The starting design was a nanobody that lay across helical and strand surfaces of its target, a polymerase nucleotidyl transferase domain-containing protein from Pyrodictiaceae, and engaged them with all three CDR loops.

Target sequence: MSRSYSDVLLEVMLERASLLKSWRQLVKKAVDAIKEVCPEAHVYITGSIVKGEWIAASDIDLIIVLTREPDMREAARIIEHVWKKLGLLHTHPLEIHVTGPEGLERYKRKGVLVQLA

Starting nanobody: QVQLVESGGGLVQPGGSLRLSCAASGSITPPLEMGWYRQAPGEQRESVASMAIPGFIDYADSVKGRFTISRDNAKNTVALQMNSLKPEDTAVYYCHAWTMVNANEVDYWGQGTQVTVSS

In silico complex, binder last:
Amino acid sequence: MSRSYSDVLLEVMLERASLLKSWRQLVKKAVDAIKEVCPEAHVYITGSIVKGEWIAASDIDLIIVLTREPDMREAARIIEHVWKKLGLLHTHPLEIHVTGPEGLERYKRKGVLVQLA
Amino acid sequence: QVQLVESGGGLVQPGGSLRLSCAASGSITPPLEMGWYRQAPGEQRESVASMAIPGFIDYADSVKGRFTISRDNAKNTVALQMNSLKPEDTAVYYCHAWTMVNANEVDYWGQGTQVTVSS
Repeated sequence: MSRSYSDVLLEVMLERASLLKSWRQLVKKAVDAIKEVCPEAHVYITGSIVKGEWIAASDIDLIIVLTREPDMREAARIIEHVWKKLGLLHTHPLEIHVTGPEGLERYKRKGVLVQLA
Repeated sequence: QVQLVESGGGLVQPGGSLRLSCAASGSITPPLEMGWYRQAPGEQRESVASMAIPGFIDYADSVKGRFTISRDNAKNTVALQMNSLKPEDTAVYYCHAWTMVNANEVDYWGQGTQVTVSS
């Protein structure tokens, strides 16, 4: 029940080191999964951005950009497919977003995006 | 095409410092991972430091606390600040980048820059 602050901090640091060790595999699986369901989508990845000082080290945002703005049902179907293919635990810091061209521009203003596909 | 160009190598006395820099040229977004490898004569190339977007960093145990990696993603550059240098740090240091281009993995390597730590 009561864990020290130092124990919690150490767990966060170990989790982040583990993410780097699997980073390339995660990226490859994500692109493959997206191309199965959305072959014409553009795919970007980024992390959480804290203005002016930090890259938020635990969050990874996978951004799937369709040619038109998706409705909620289409977005949910795509997210579910990708999530299942990646096989990640619910505690994994990956977030999956499906958007269109307008959404992409908003993400570009918030931080650095790396295009995968 | 992406090309990596290193600079900052040289000869330094033990305990000294050097800063390596690497610029990526070509029309790409920032690479998913940039870092530094090194290779001493007769040895295998080994990872020294790497930094991935979104900021994950890894160092070889032998350099922790002495070397610091940094990236400027807007300029597609990576740097390695090398402090408290030891003779065993003598090697050719290679800039490395890993990314995806059209859904395919790509590795890029620089030409290498010599670092010599000697009395």

Nothing was measured at the bench: every structure and outcome described here came from computational prediction. Residues are numbered sequentially along each chain, not by an antibody scheme.

In CDR1, Leu32 rested on the target's strand residues Val114 and Leu116, and Glu33 formed a salt bridge with the helical Arg24. CDR2 gathered around the target's Leu20, Trp23 and Ile60. CDR3 covered the helix from Arg24 to Val31 and reached across to Leu116. Each variant was built on, and compared with, the best design so far, called the template.

The first mutation was Ala103→Leu, in CDR3, where the alanine shared a backbone-to-backbone hydrogen bond with the target's Leu116. The variant underperformed by a wide margin in silico, and no reliable pose emerged. Backbone pairing brings two chains close together, so there may have been no room for a larger side chain.

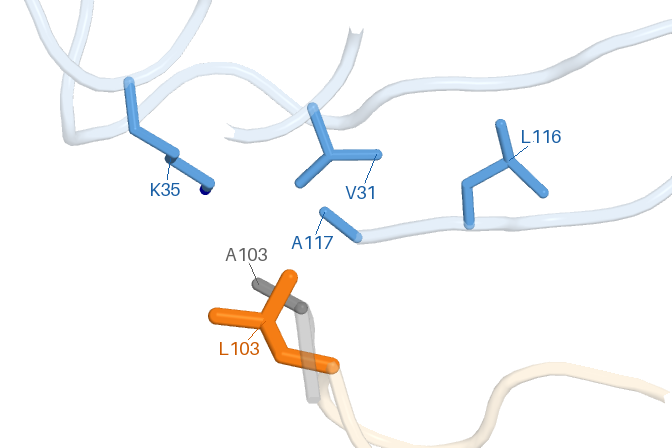
Ala103→Leu near the target's Val31, Lys35, Leu116 and Ala117, with the old side chain in gray, the new one in orange and target residues in blue. These views use one predicted model apiece and draw its polar contacts as dashes; the description keeps to bonds found in a majority of the models.

Met100→Ile changed a CDR3 residue that lay against the target's Val27, Val31 and Leu116. This was predicted to be beneficial, and the variant became the template. Ile100 kept Leu116 and exchanged the valines for Lys28, while the backbone of the binder's Ala103 gained a hydrogen bond to that lysine. The shorter, less flexible side chain may have let the loop settle against the helix.

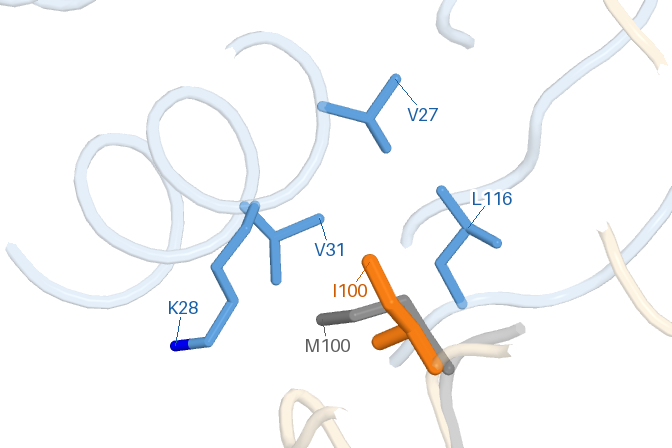
Met100→Ile with the target's Val27, Lys28, Val31 and Leu116.

Ile53→Phe + Glu105→Tyr placed aromatic rings in CDR2 and CDR3. In the template, Ile53 touched the target's Val50 and Glu105 leaned on Lys28. The pair was predicted to be strongly deleterious. The nanobody could not be placed with confidence, and either added bulk or the loss of a negative charge near the lysine might have been responsible.

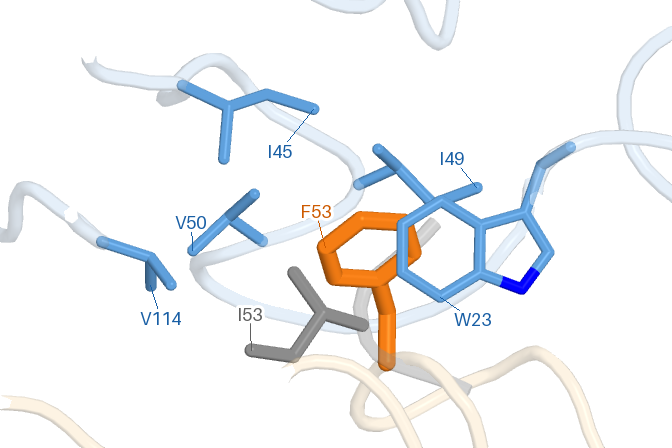
Ile53→Phe with the target's Trp23, Ile45, Ile49, Val50 and Val114.

In Pro54→Asn + Asn102→Asp, the CDR2 proline had packed against the target's Trp23 and Ile49, while the CDR3 asparagine only grazed Leu116 and Ala117. In silico, this variant fell far below the template. Asn54 merely brushed the target's Gly47 to Ile49, Ser58 and Asp59, and Asp102 stayed at the fringe of Leu116, although the binder's Ile53 picked up Val114. A polar amide probably suited the nonpolar surface around Trp23 poorly, but the new charge at 102 could also have contributed.

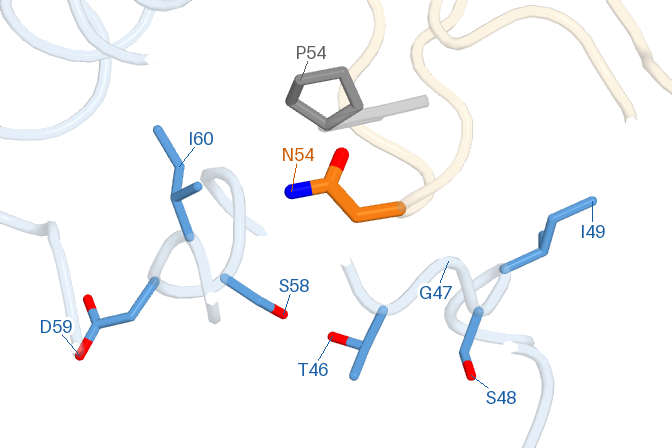
Pro54→Asn with the target's Thr46 to Ile49 and Ser58 to Ile60.

Pro54→Ile altered the same proline, on the target's Trp23 and Ile49, by itself. It outperformed the template in silico and was carried forward. Ile54 packed against the target's Trp23, Trp54 and Ile60 and formed a backbone-to-backbone hydrogen bond with the target's Ala56. Replacing proline frees a backbone NH and relaxes the loop, which may have helped the hydrophobic side chain reach these partners.

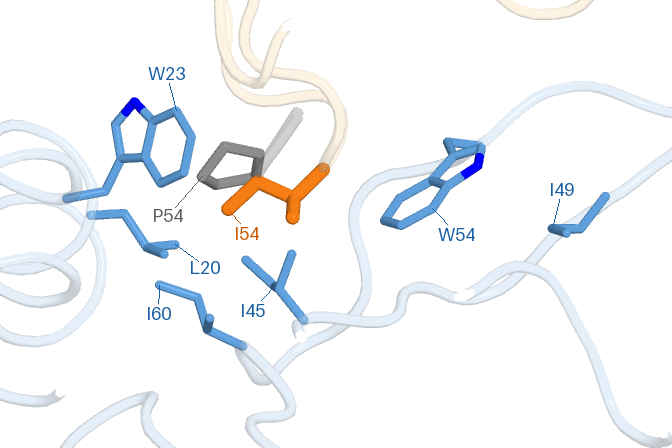
Pro54→Ile with the target's Leu20, Trp23, Ile45, Ile49, Trp54 and Ile60.

Ile54→Phe + Phe56→Leu moved the aromatic ring within CDR2. Ile54 had the contacts just described, and Phe56 lay on the target's Leu20 and Lys21. The prediction was beneficial, making this the new template. Phe54 retained Trp23 and Ile60 but gave up the target's Trp54 and the hydrogen bond, while Leu56 sat on Leu20 and Trp23. The two side chains may have fitted around Trp23 better together, though neither could be credited alone.

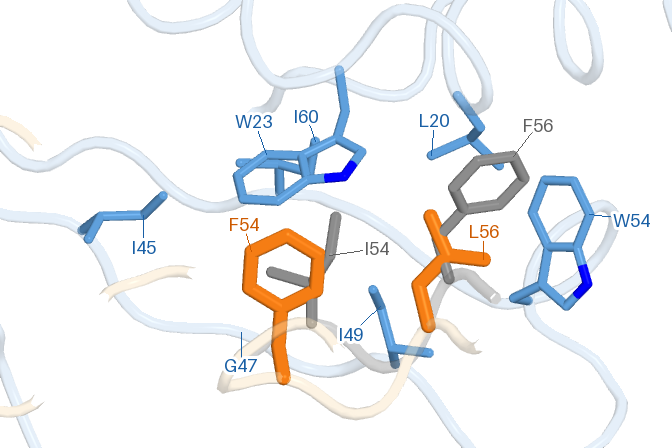
Ile54→Phe + Phe56→Leu with the target's Leu20, Trp23, Ile45, Trp54 and Ile60.

Val101→Ala trimmed a CDR3 residue that had only glancing contact with the target's Leu116. The change was predicted to be neutral, and the template was kept. Ala101 was similarly peripheral, and the binder's Pro30 lost its contact with Val114 at no evident cost. The valine's extra methyl groups apparently contributed little.

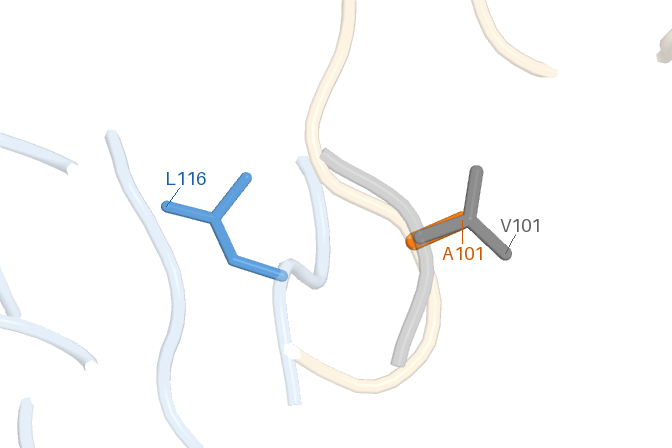
Val101→Ala beside the target's Leu116.

Ala52→Leu + Leu56→Gln involved CDR2 residues that both touched the target's Trp23, with Leu56 also on Leu20. The variant underperformed in silico. Leu52 stayed on Trp23, but Gln56 turned to Asp59, and Phe54 left Trp23 while gaining Ile45 and Thr46. The binder's Glu33 acquired a hydrogen bond to Trp23, and Pro30 lost Val114. Crowding at 52, polarity at 56 or both probably disturbed the hydrophobic cluster.

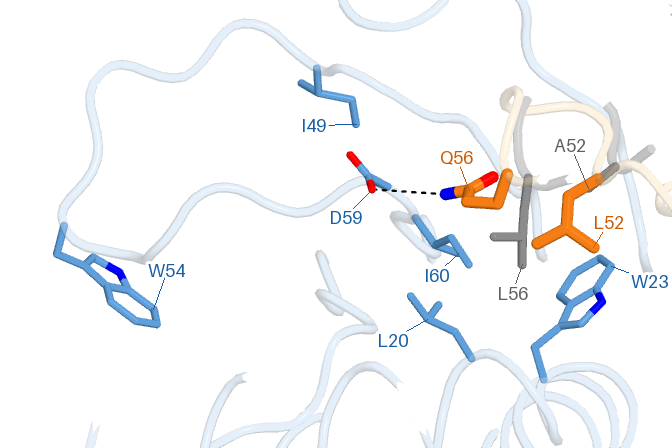
Ala52→Leu + Leu56→Gln with the target's Leu20, Trp23, Asp59 and Ile60.

Phe54→Tyr added a hydroxyl to the ring that rested on the target's Trp23 and Ile60. Its predicted effect was severely deleterious. Tyr54 kept both partners and also reached Ile45, while the binder's Pro30 came off Val114. These contacts alone did not explain so large a drop, but burying a hydroxyl among nonpolar side chains without a hydrogen-bond partner is generally costly.

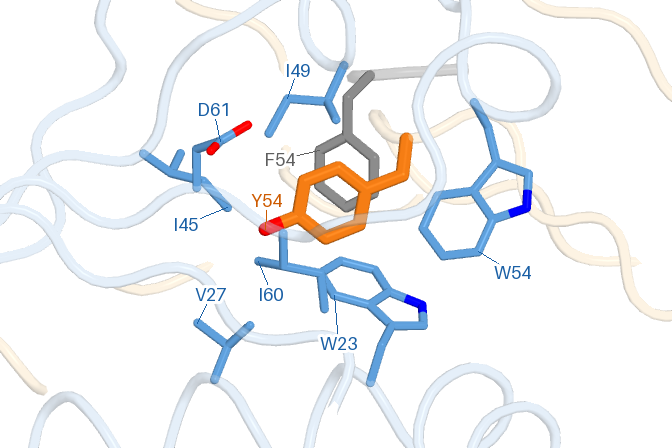
Phe54→Tyr with the target's Trp23, Val27, Ile45, Ile60 and Asp61.

Leu32→Trp enlarged the CDR1 residue that, in the template, bridged the target's helical Trp23 and the strand residues Val114 and Leu116. This variant badly underperformed in silico and had no dependable pose. The indole was probably too large for the space between helix and strand.

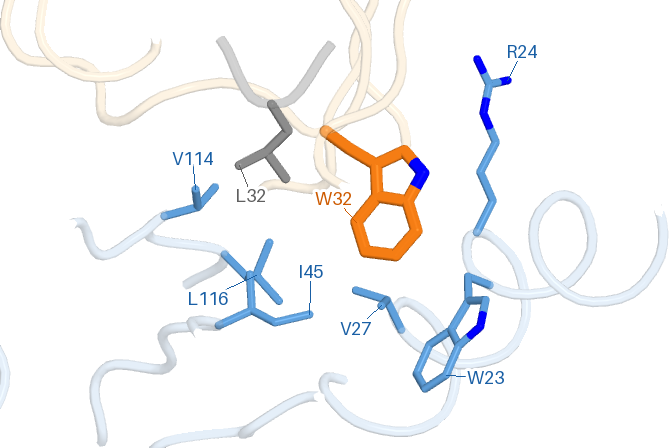
Leu32→Trp with the target's Trp23, Arg24, Val27, Ile45, Val114 and Leu116.

Next door in CDR1, Glu33→Val replaced a residue that packed on the target's Trp23 and formed the salt bridge with Arg24. The mutation was predicted to be highly deleterious. The nanobody adopted a different pose, with Val33 against the target's Met72. The charge pair, which valine cannot form, had probably helped to fix the original orientation.

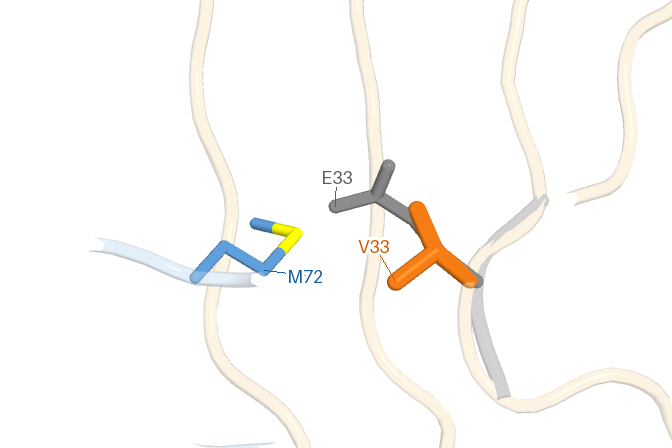
Glu33→Val near the target's Met72, with the template superposed on the variant's pose.

Pro31→Phe + Trp98→Tyr combined a CDR1 position that had no persistent target contact with a CDR3 tryptophan lying on the target's Trp23 and Arg24. In silico, the variant was on a par with the template, which remained in place. Phe31 found no steady partner, and Tyr98 kept the tryptophan's contacts. The pose shifted, the binder's Pro30 met Val112, and Asp107 regained a salt bridge with Arg24 that it had made in the starting design, all without net benefit.

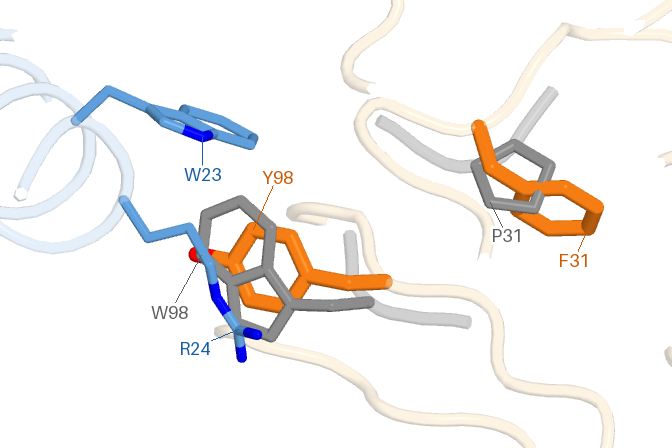
Pro31→Phe + Trp98→Tyr, shown with the target's Trp23 and Arg24.

Ile28→Asp + Trp98→Tyr paired the same replacement of the tryptophan on Trp23 and Arg24 with a change at another CDR1 residue that lacked a steady contact. The prediction was neutral, and neither mutation was kept. Asp28 stayed clear of the target, Tyr98 held both partners, and the new contacts of the binder's Pro30 and Asp107 recurred. Together, the two variants suggested that a smaller aromatic ring could serve at 98.

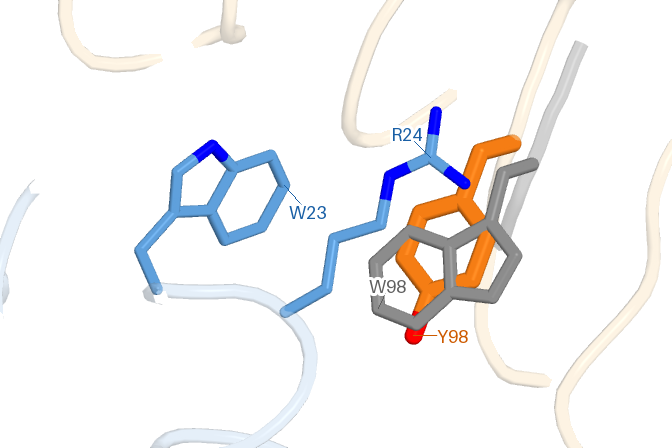
Trp98→Tyr with the target's Trp23 and Arg24.

Leu32→Lys put a charge on the side chain nestled among the target's Trp23, Val114 and Leu116. It was predicted to be very deleterious, and no convincing complex was obtained. Lysine is slender, so the likely problem was burial of its charge in a hydrophobic site, possibly worsened by the nearby Arg24 of the target.

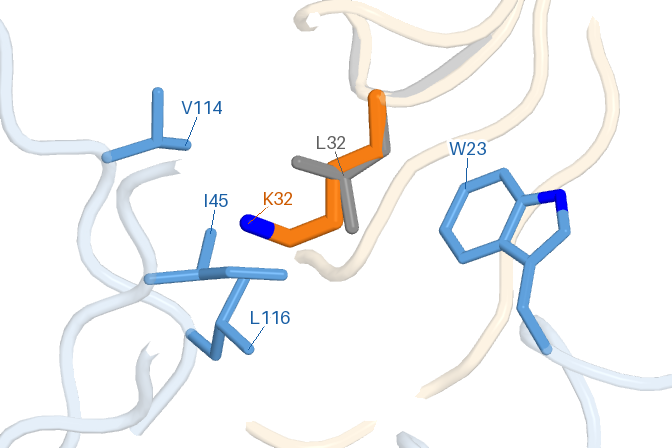
Leu32→Lys with the target's Trp23, Ile45, Val114 and Leu116, the variant being overlaid on the template's pose.

Thr29→Ser removed a methyl group from a CDR1 residue in contact with the target's Val114. The variant performed about as well as the template in silico and did not replace it. Ser29 still touched Val114, suggesting that the methyl group was dispensable.

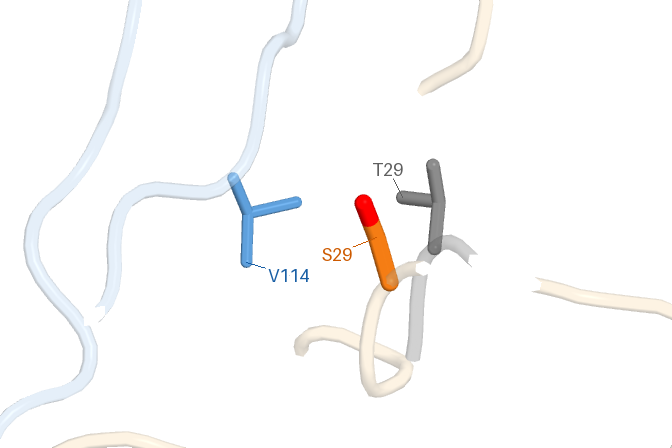
Thr29→Ser beside the target's Val114.

With Leu32→Phe, a nonpolar ring took the place of the leucine on the target's Trp23, Val114 and Leu116. The result was a large underperformance in silico. Phe32 kept Trp23 but traded Val114 and Leu116 for Val27 and Ile45. The binder's Glu33 and Trp98 both lost Trp23, and Pro30 lost Val114, though Ile53 gained it. Hydrophobicity was evidently not enough, as the ring seemed to dislodge its neighbours.

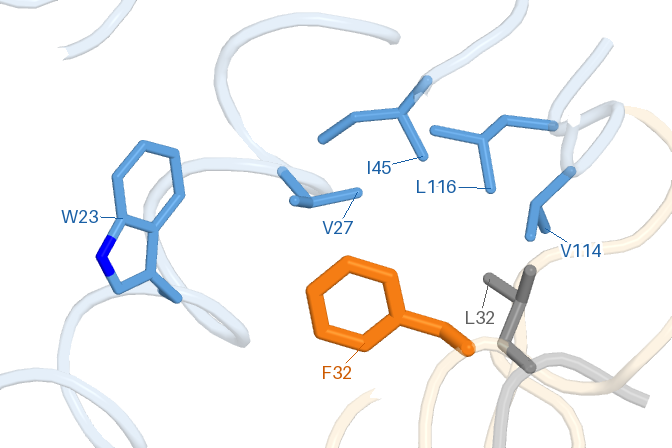
Leu32→Phe with the target's Trp23, Val27, Ile45, Val114 and Leu116.

Phe54→Leu substituted an aliphatic side chain for the CDR2 ring on the target's Trp23 and Ile60. This was predicted to be deleterious, though less so than tyrosine had been. Leu54 touched Gly47 and Ile60 but no longer Trp23. Since isoleucine had reached Trp23 when the binder still carried Phe56, shape and neighbouring residues probably mattered as well as aromaticity.

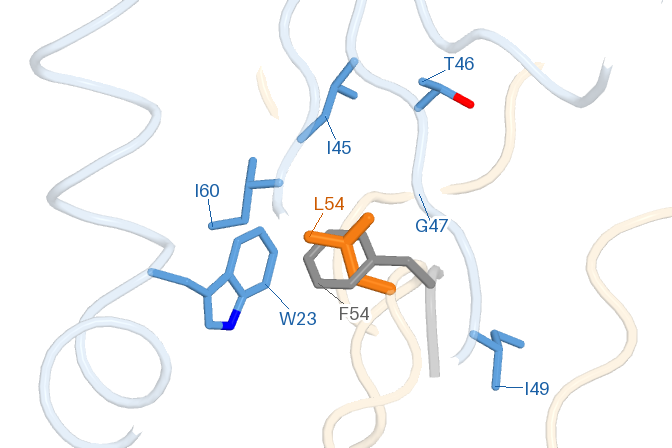
Phe54→Leu with the target's Trp23, Ile45, Gly47, Ile49 and Ile60.

The best design overall therefore carried Pro54→Phe + Phe56→Leu + Met100→Ile. It greatly outperformed the starting nanobody in silico, although its interface was predicted with only moderate confidence.

Final nanobody: QVQLVESGGGLVQPGGSLRLSCAASGSITPPLEMGWYRQAPGEQRESVASMAIFGLIDYADSVKGRFTISRDNAKNTVALQMNSLKPEDTAVYYCHAWTIVNANEVDYWGQGTQVTVSS

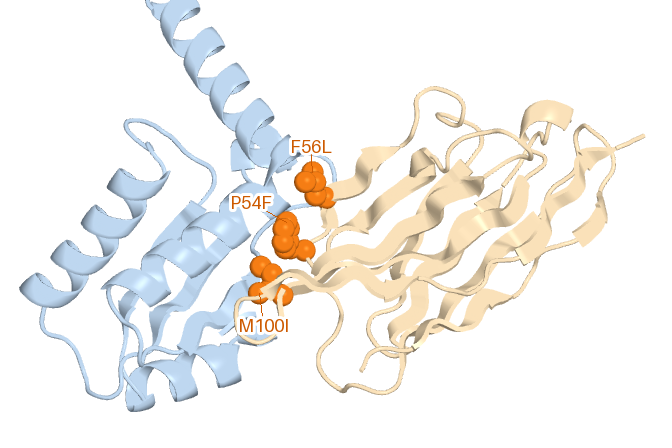
The final complex, with the target in pale blue, the binder in pale orange and the side chains that differ from the start as orange spheres.

For this target, the predictions favored a hydrophobic collar around Trp23, built from the binder's Leu32, Ala52, Phe54, Leu56 and Trp98. Position 32 called for a medium-sized aliphatic side chain that also reached the target's Val114 and Leu116. Position 54 did best with phenylalanine against Trp23 and Ile60, accompanied by leucine at 56 on Leu20. Beside this cluster, the models favored glutamate at 33, paired with the target's Arg24. In CDR3 they preferred isoleucine to methionine at 100, and a small residue at 103, where the backbone bonded to the target's Lys28 and Leu116. Binder positions 28, 29, 31 and 101 appeared tolerant of the changes tried, as did 98 of tyrosine.

The predictions argued against rings or a positive charge at 32, loss of the acid at 33, tyrosine or leucine at 54, and added bulk at 103. Less certainly, because these were tried only in pairs, they disfavored polar amides at 54 and 56, larger residues at 52 and 53, aspartate at 102 and tyrosine at 105.